Researcher: The target is interleukin-1, with this sequence: MEQHQLLRYPSHHLIRDSQQMVWILKGKSLIAVPFSDNVRPVSLAIIACRDTEFYSEGKGTPFYLGIKDQNLCLCCTEIQGIPTLQLQERNIMDLYWETKGQESFLFFSSEEGSTFVFQSVSCPGWFIATSSVVGQPVTLTKERGTTENTNFYLDGEN

The starting binder is: MSEREEGARDFEQEFDFDVGGERLRLRISAPNVPPRDVLRVAALAMRIAKRVEEAFRAWVRARR

Here is the predicted structure of the unmutated complex.
């Protein structure tokens, strides 16, 4: 019997967008705000999906994304036919250990320069994004490079 | 190479393949991975795992 529970899988990161905004948790929504001493940014938990079925060269690596210590994971859910970013109550390690990858909780990530981009696996062409307007929710967008930021800096924590 | 950076940790990820009743377990580890490199190392691990899976499937097919 192997001791899988002794392995450390999630890494933890402060996430910042191109305008240096950080994410805070407000209810079950992620909100992008400028960093200050009064702001408590979330720590983003990240772990790669171990289901190789979701790997495809050129699409980036599929990851689960969660909020450290909150038992919440990022998910793409279609609401009235529109892909929508939601936080759902799930343990990220339970997602990791499931035999089949949980597609709606997966995001492809790839590097663009010193930044990372996150694309929904279940909703191709939709990317995690923040608005240039302060205090708006973190969302999904199908249009990169317009009024919304899809490139993120990840600062390691632990 | 052996110098430890602040916040660096050993990286480990495990994969299980079950093909035609045959099982292969793959563990990939890398020592002293700084937090800024974790996603990059995870991506490399996934690429390696996919190649191993493909080889394992070919091996199972050749035995049957």
């Amino acid at each position: 019997m192997e001791q899988h529970q002794l392995l450390r899988y999630p890494s933890h990161h402060l996430i910042r967008d191109s305008q240096q905004m950080v994410w805070i948790l407000k209810g079950k929504s992620l909100i992008a705000v400028p960093f200050s001493d009064n702001v408590r940014p979330v720590s983003l938990a990240i772990i790669a999906c171990r289901d190789t079925e979701f790997y495809s060269e050129g699409k980036g690596t599929p990851f689960y994304l969660g909020i450290k210590d909150q038992n919440l994971c990022l998910c793409c859910t279609e609401i009235q036919g529109i892909p929508t970013l939601q936080l759902q109550e799930r343990n990220i390690m339970d997602l990791y250990w499931e035999t089949k990858g949980q597609e709606s909780f997966l995001f492809f990530s790839s590097e663009e320069g010193s930044t990372f981009v996150f694309q929904s696996v279940s909703c191709p062409g939709w990317f995690i994004a923040t608005s240039s307007v302060v205090g708006q929710p973190v969302t999904l967008t199908k249009e990169r490079g317009t009024t919304e930021n899809t490139n993120f800096y990840l600062d390691g924590e632990n | 190479m052996s110098e430890r950076e602040e916040g660096a940790r050993d990286f480990e990820q495990e994969f299980d393949f079950d093909v035609g009743g045959e099982r292969l377990r793959l563990r990939i580890s890398a020592p002293n991975v700084p937090p800024r490199d974790v996603l990059r190392v995870a991506a490399l691990a996934m690429r390696i795992a996919k190649r191993v899976e493909e080889a394992f499937r070919a091996w199972v097919r050749a035995r049957r």

Modeller: All structures and outcomes here are computed, so each verdict reflects a predicted interface score and not a measured affinity.

Researcher: The first mutant is F15→M, in the binder's first strand, where phenylalanine lies against target R50 and T52. What happens?

Modeller: Predicted binding is about the same, so the starting design remains the template. Methionine keeps R50 but leaves T52, and binder D16 loses its salt bridge to R50. New contacts elsewhere may compensate.

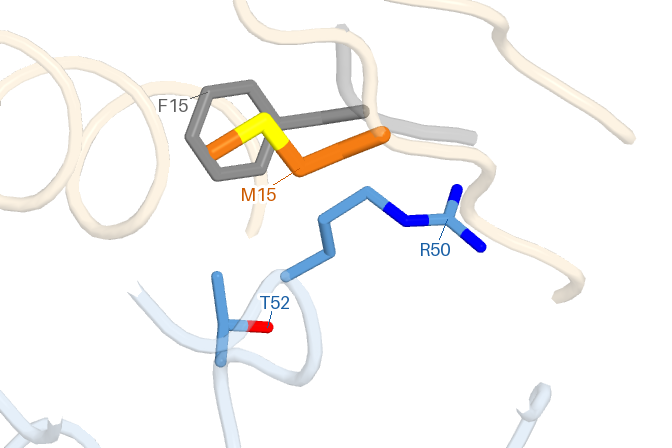
F15→M beside target R50 and T52, with the old side chain gray, the new one orange and target residues blue. Each close-up shows one of several predicted models, with close polar atoms joined by dashes; the discussion ignores those that don't recur across predictions.

Researcher: What about F15→W/L39→F? Binder L39, on the helix, sits among target I46, F63, F116 and L154.

Modeller: The mutant is a poorer predicted binder. Tryptophan hydrogen-bonds to target R50's backbone but leaves T52, and the D16 salt bridge goes. Phenylalanine additionally reaches target S109 and F118. The larger rings may fit awkwardly, though neither can be blamed alone.

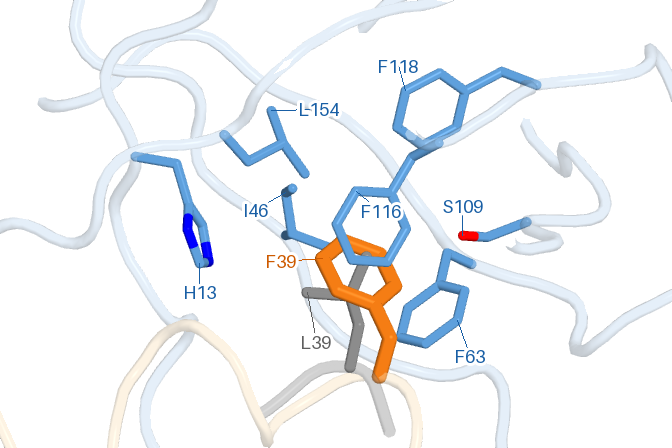
L39→F among target I46, F63, S109, F116, F118 and L154.

Researcher: And L39→Y alone, in that same hydrophobic patch?

Modeller: It underperforms in silico. Tyrosine touches target F63, S109 and F116 but loses I46 and L154. A flat ring with a polar tip probably suits this site less well than leucine's branched hydrocarbon.

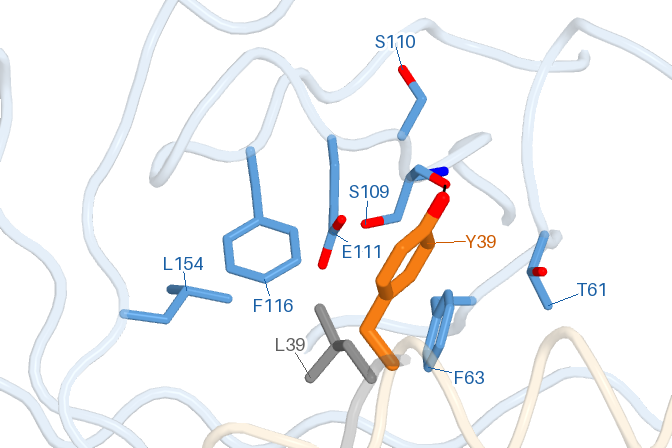
L39→Y near target F63, S109, F116 and L154.

Researcher: Next is L39→V/R47→M. Binder R47, further along the helix, rests against target Y55.

Modeller: Predicted affinity decreases. Methionine still meets Y55, while valine gains target S109 and loses I46 and L154. Valine may be too short for the patch, but losing arginine's charge could also matter.

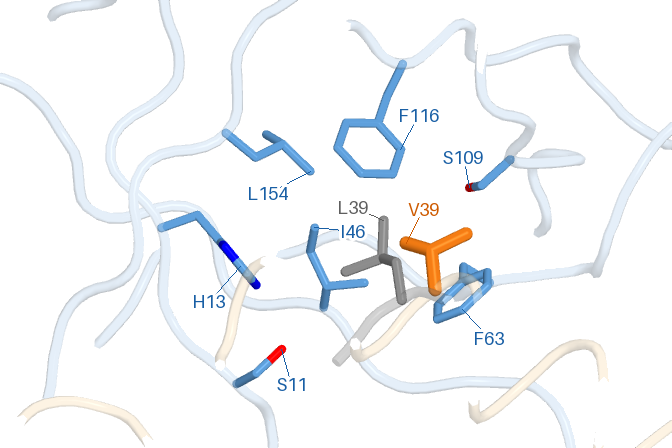
L39→V with target I46, F63, S109, F116 and L154.

Researcher: How does E14→Y fare? This first-strand glutamate only grazes target H4, R50, Y96 and W97.

Modeller: It is a better predicted binder and becomes the template. Tyrosine settles against target R8 and W97, and binder Q13 gains a hydrogen bond to target Y96. The ring likely offers those broad side chains a steadier partner than the flexible glutamate does.

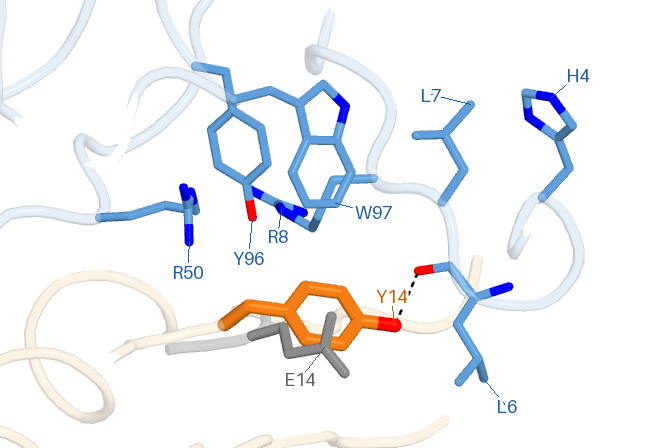
E14→Y near target R8, Y96 and W97.

Researcher: Then Q13→H, next door. Glutamine hydrogen-bonds to target Y96 and the backbone of A48.

Modeller: The score is essentially unchanged, and the template stays. Histidine preserves both bonds and leans on A48, so it seems to do much the same job. Some binder contacts elsewhere lapse.

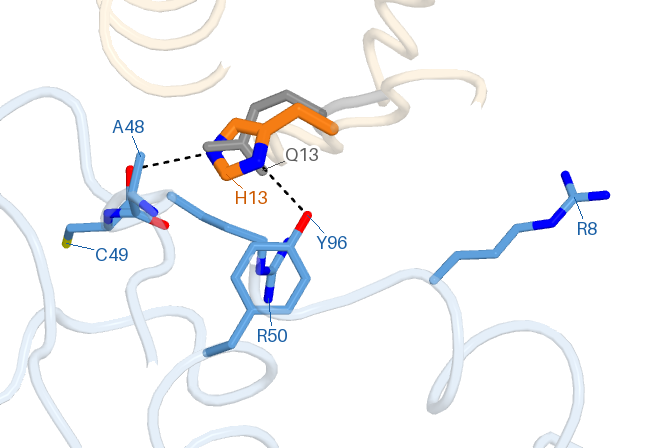
Q13→H beside target A48 and Y96.

Researcher: What of F11→H/K50→L? Binder F11, in the first strand, has no lasting target contact, and helical K50 lies against target T52 and Y55.

Modeller: Predicted binding is weaker. Leucine keeps both partners and histidine just brushes target R8, but binder Q13 loses its bonds to target A48 and Y96. The strand may be seated less well, through either change.

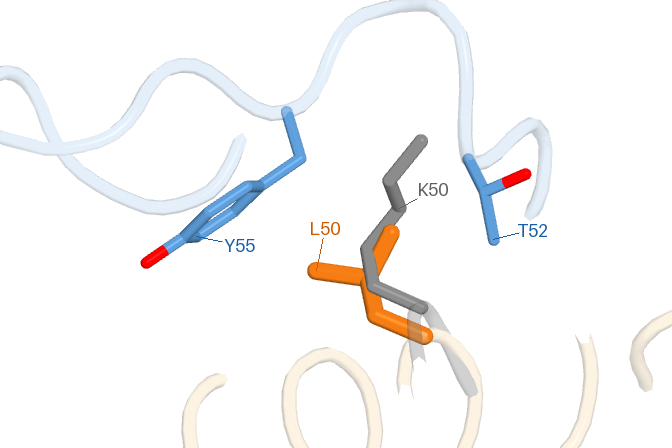
K50→L beside target T52 and Y55.

Researcher: Now L39→Y/E53→K. Besides the leucine in its patch, this replaces a helical glutamate that hydrogen-bonds to target T52.

Modeller: This mutant is far inferior by the score. Lysine trades that bond for a salt bridge with the target's own E53, and binder F17 leaves target T52. Tyrosine keeps all of leucine's partners here, so merely touching them seems insufficient. L39→Y alone costs less on the earlier template, suggesting the charge reversal adds harm.

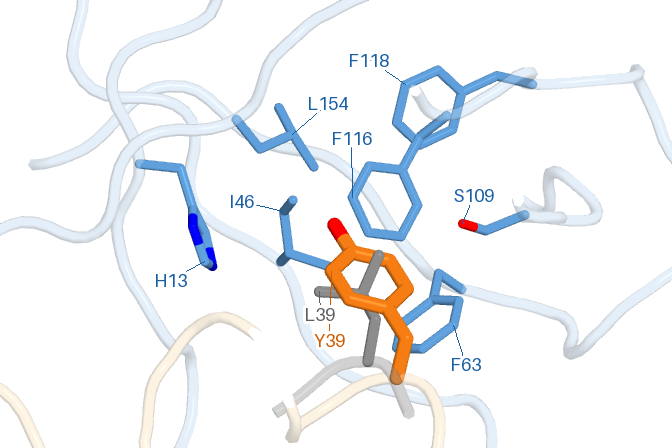
L39→Y among target I46, F63, S109, F116 and L154.

Researcher: And E12→Q/A43→N? Binder E12, in the first strand, contacts target L6 and R8, with a backbone hydrogen bond to R8. Helical A43 hardly reaches target T61.

Modeller: The prediction holds level, leaving the template as it is. Glutamine shifts to target Y9, and asparagine hydrogen-bonds to T61. Gains and losses may cancel.

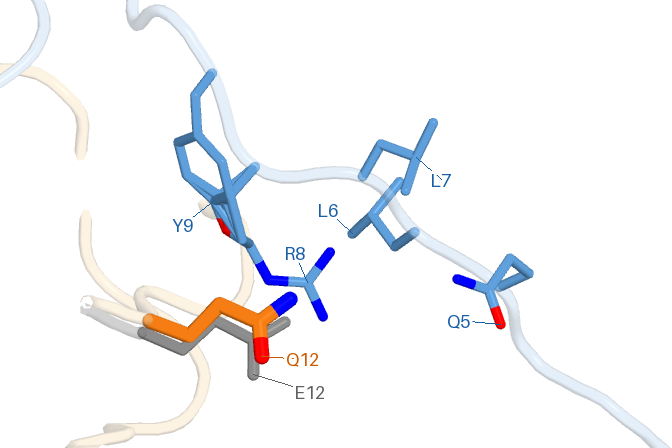
E12→Q near target L6, R8 and Y9.

Researcher: What does Q13→H/Y14→D do? Binder Q13 bonds to target A48 and Y96, while Y14 lies against target R8 and W97.

Modeller: Predicted affinity increases, and both changes enter the template. Histidine hydrogen-bonds to the backbone of target A48 and C49. Aspartate keeps W97, forms a salt bridge with R8, and hydrogen-bonds to Y96 through both backbone and side chain. Since Q13→H alone is neutral, aspartate probably drives the gain, perhaps with histidine's help. Its short side chain may place the charge better than the original glutamate.

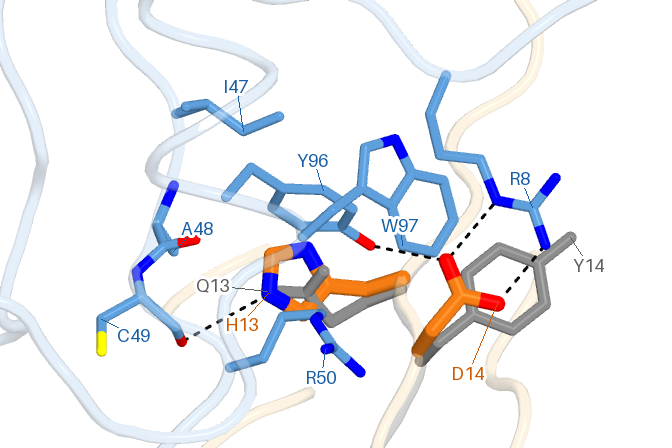
Q13→H/Y14→D with target R8, A48, C49, Y96 and W97.

Researcher: Next, H13→I/R47→M. Binder H13 holds those backbone bonds, and R47 still rests on target Y55.

Modeller: The pair is inferior by the score. Isoleucine touches target R50 and Y96, but its side chain cannot hydrogen-bond, and the A48 and C49 bonds disappear. Binder D14 loses a Y96 bond and its W97 contact, while methionine scarcely meets Y55. Either change could contribute.

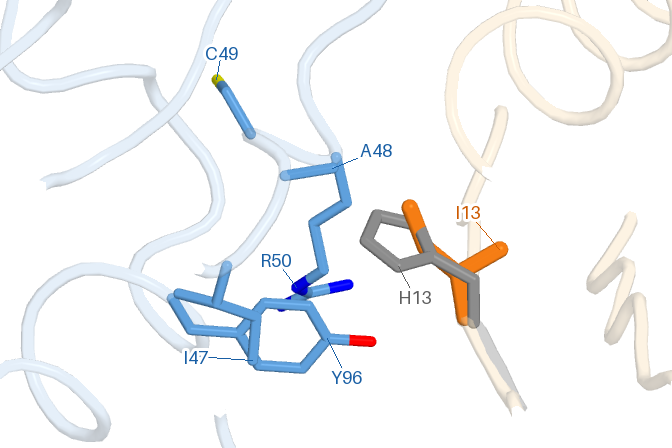
H13→I near target A48, C49, R50 and Y96.

Researcher: How about V38→Q? That helical valine sits against target S11.

Modeller: Predicted binding is much weaker. Glutamine still touches S11, but binder H13 and D14 lose hydrogen bonds to target A48, C49 and Y96. A longer, polar side chain may shift the whole binder enough to loosen its strand.

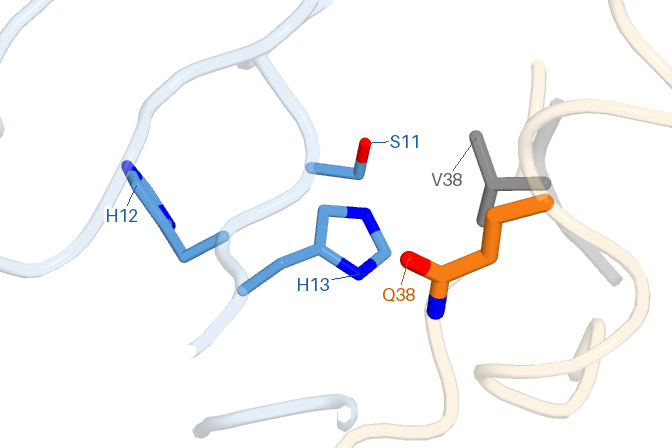
V38→Q beside target S11, H12 and H13.

Researcher: Then A43→G/A49→G, both in the helix. The alanines make only marginal contact with target T61 and T52, respectively.

Modeller: The mutant outperforms the template in silico and replaces it. The glycines also stay marginal. Binder M46 gains target C49 and binder K50 regains target T52, while the binder's strand loses contacts with target A48 and R50. The helix might settle closer, but glycine usually destabilizes helices, and the contacts don't clearly explain this result.

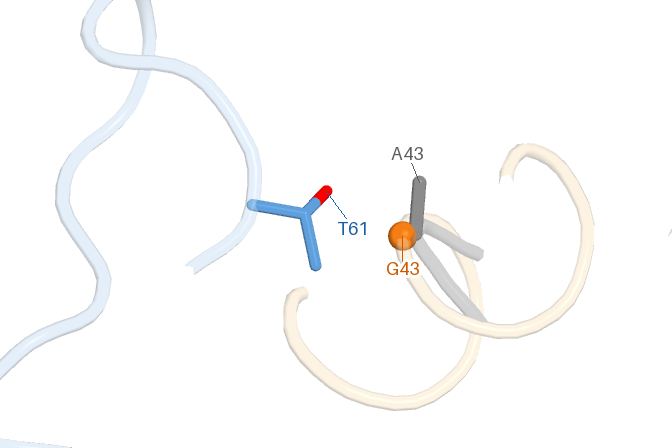
A43→G beside target T61.

Researcher: What about D14→P/A42→G? Binder D14 engages target R8, Y96 and W97, and helical A42 touches target F63.

Modeller: Predicted affinity falls. Proline keeps W97 and makes a backbone bond to target R50, but loses R8 and Y96. Glycine gives up F63. Both the missing charge and the missing methyl group are plausible causes.

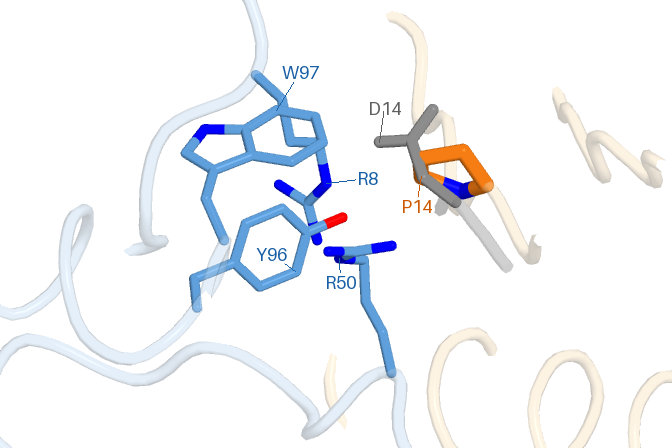
D14→P with target R8, R50, Y96 and W97.

Researcher: And L39→N/R40→L? Binder L39 occupies the hydrophobic patch, now also touching target H13, and R40 forms a salt bridge with target E111.

Modeller: It is a far poorer predicted binder. Asparagine retains only target F63, and leucine at 40 finds no stable partner. Putting an amide in a greasy site and removing a charge pair probably both hurt.

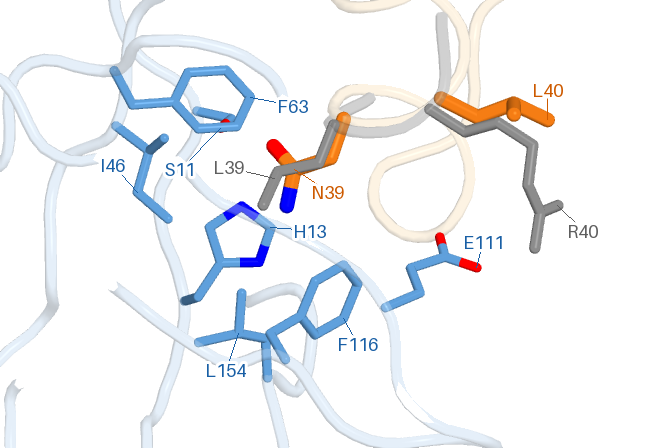
L39→N/R40→L near target I46, F63, E111, F116 and L154.

Researcher: What happens with E12→S/D16→A, in the first strand? Binder E12 now forms a salt bridge with target R8, while D16 only skims target R50 and T99.

Modeller: Predicted binding hardly moves, so the template stands. Serine touches R8 without the salt bridge, and alanine remains peripheral. Neither acid seems essential, perhaps because binder D14 already pairs with R8.

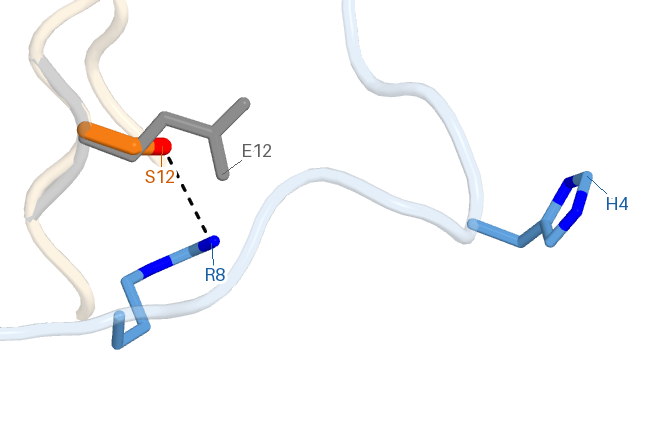
E12→S near target H4 and R8.

Researcher: Which design is best overall?

Modeller: The one carrying Q13→H/E14→D/A43→G/A49→G. It is far superior to the start by the score, with a confidently predicted interface: MSEREEGARDFEHDFDFDVGGERLRLRISAPNVPPRDVLRVAGLAMRIGKRVEEAFRAWVRARR

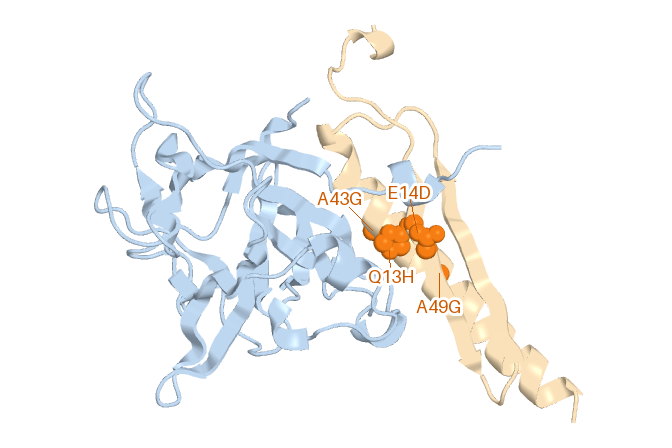
The final complex, with the target pale blue, the binder pale orange and side chains that differ from the start as orange spheres.

Researcher: So what does this target want from a binder?

Modeller: On the binder's helix, the predictions favor leucine at 39 against target I46, F63, F116 and L154, flanked by compact, nonpolar V38 and A42. They favor keeping R40 for target E111, M46, R47 and K50 around target Y55, and E53 for target T52, though these are never varied alone. Glycines at 43 and 49 are favored as a pair, for uncertain reasons.

On the binder's strand, they favor a hydrogen-bonding histidine or glutamine at 13, facing the target backbone at A48 and C49, and aspartate at 14 for target R8, Y96 and W97. Positions 12 and 16 look tolerant, and 15 accepts methionine.

The clearest changes to avoid are glutamine at 38 and tyrosine at 39. Other replacements of L39, isoleucine at 13, proline at 14 and lysine at 53 also look unfavorable, with evidence only from paired changes.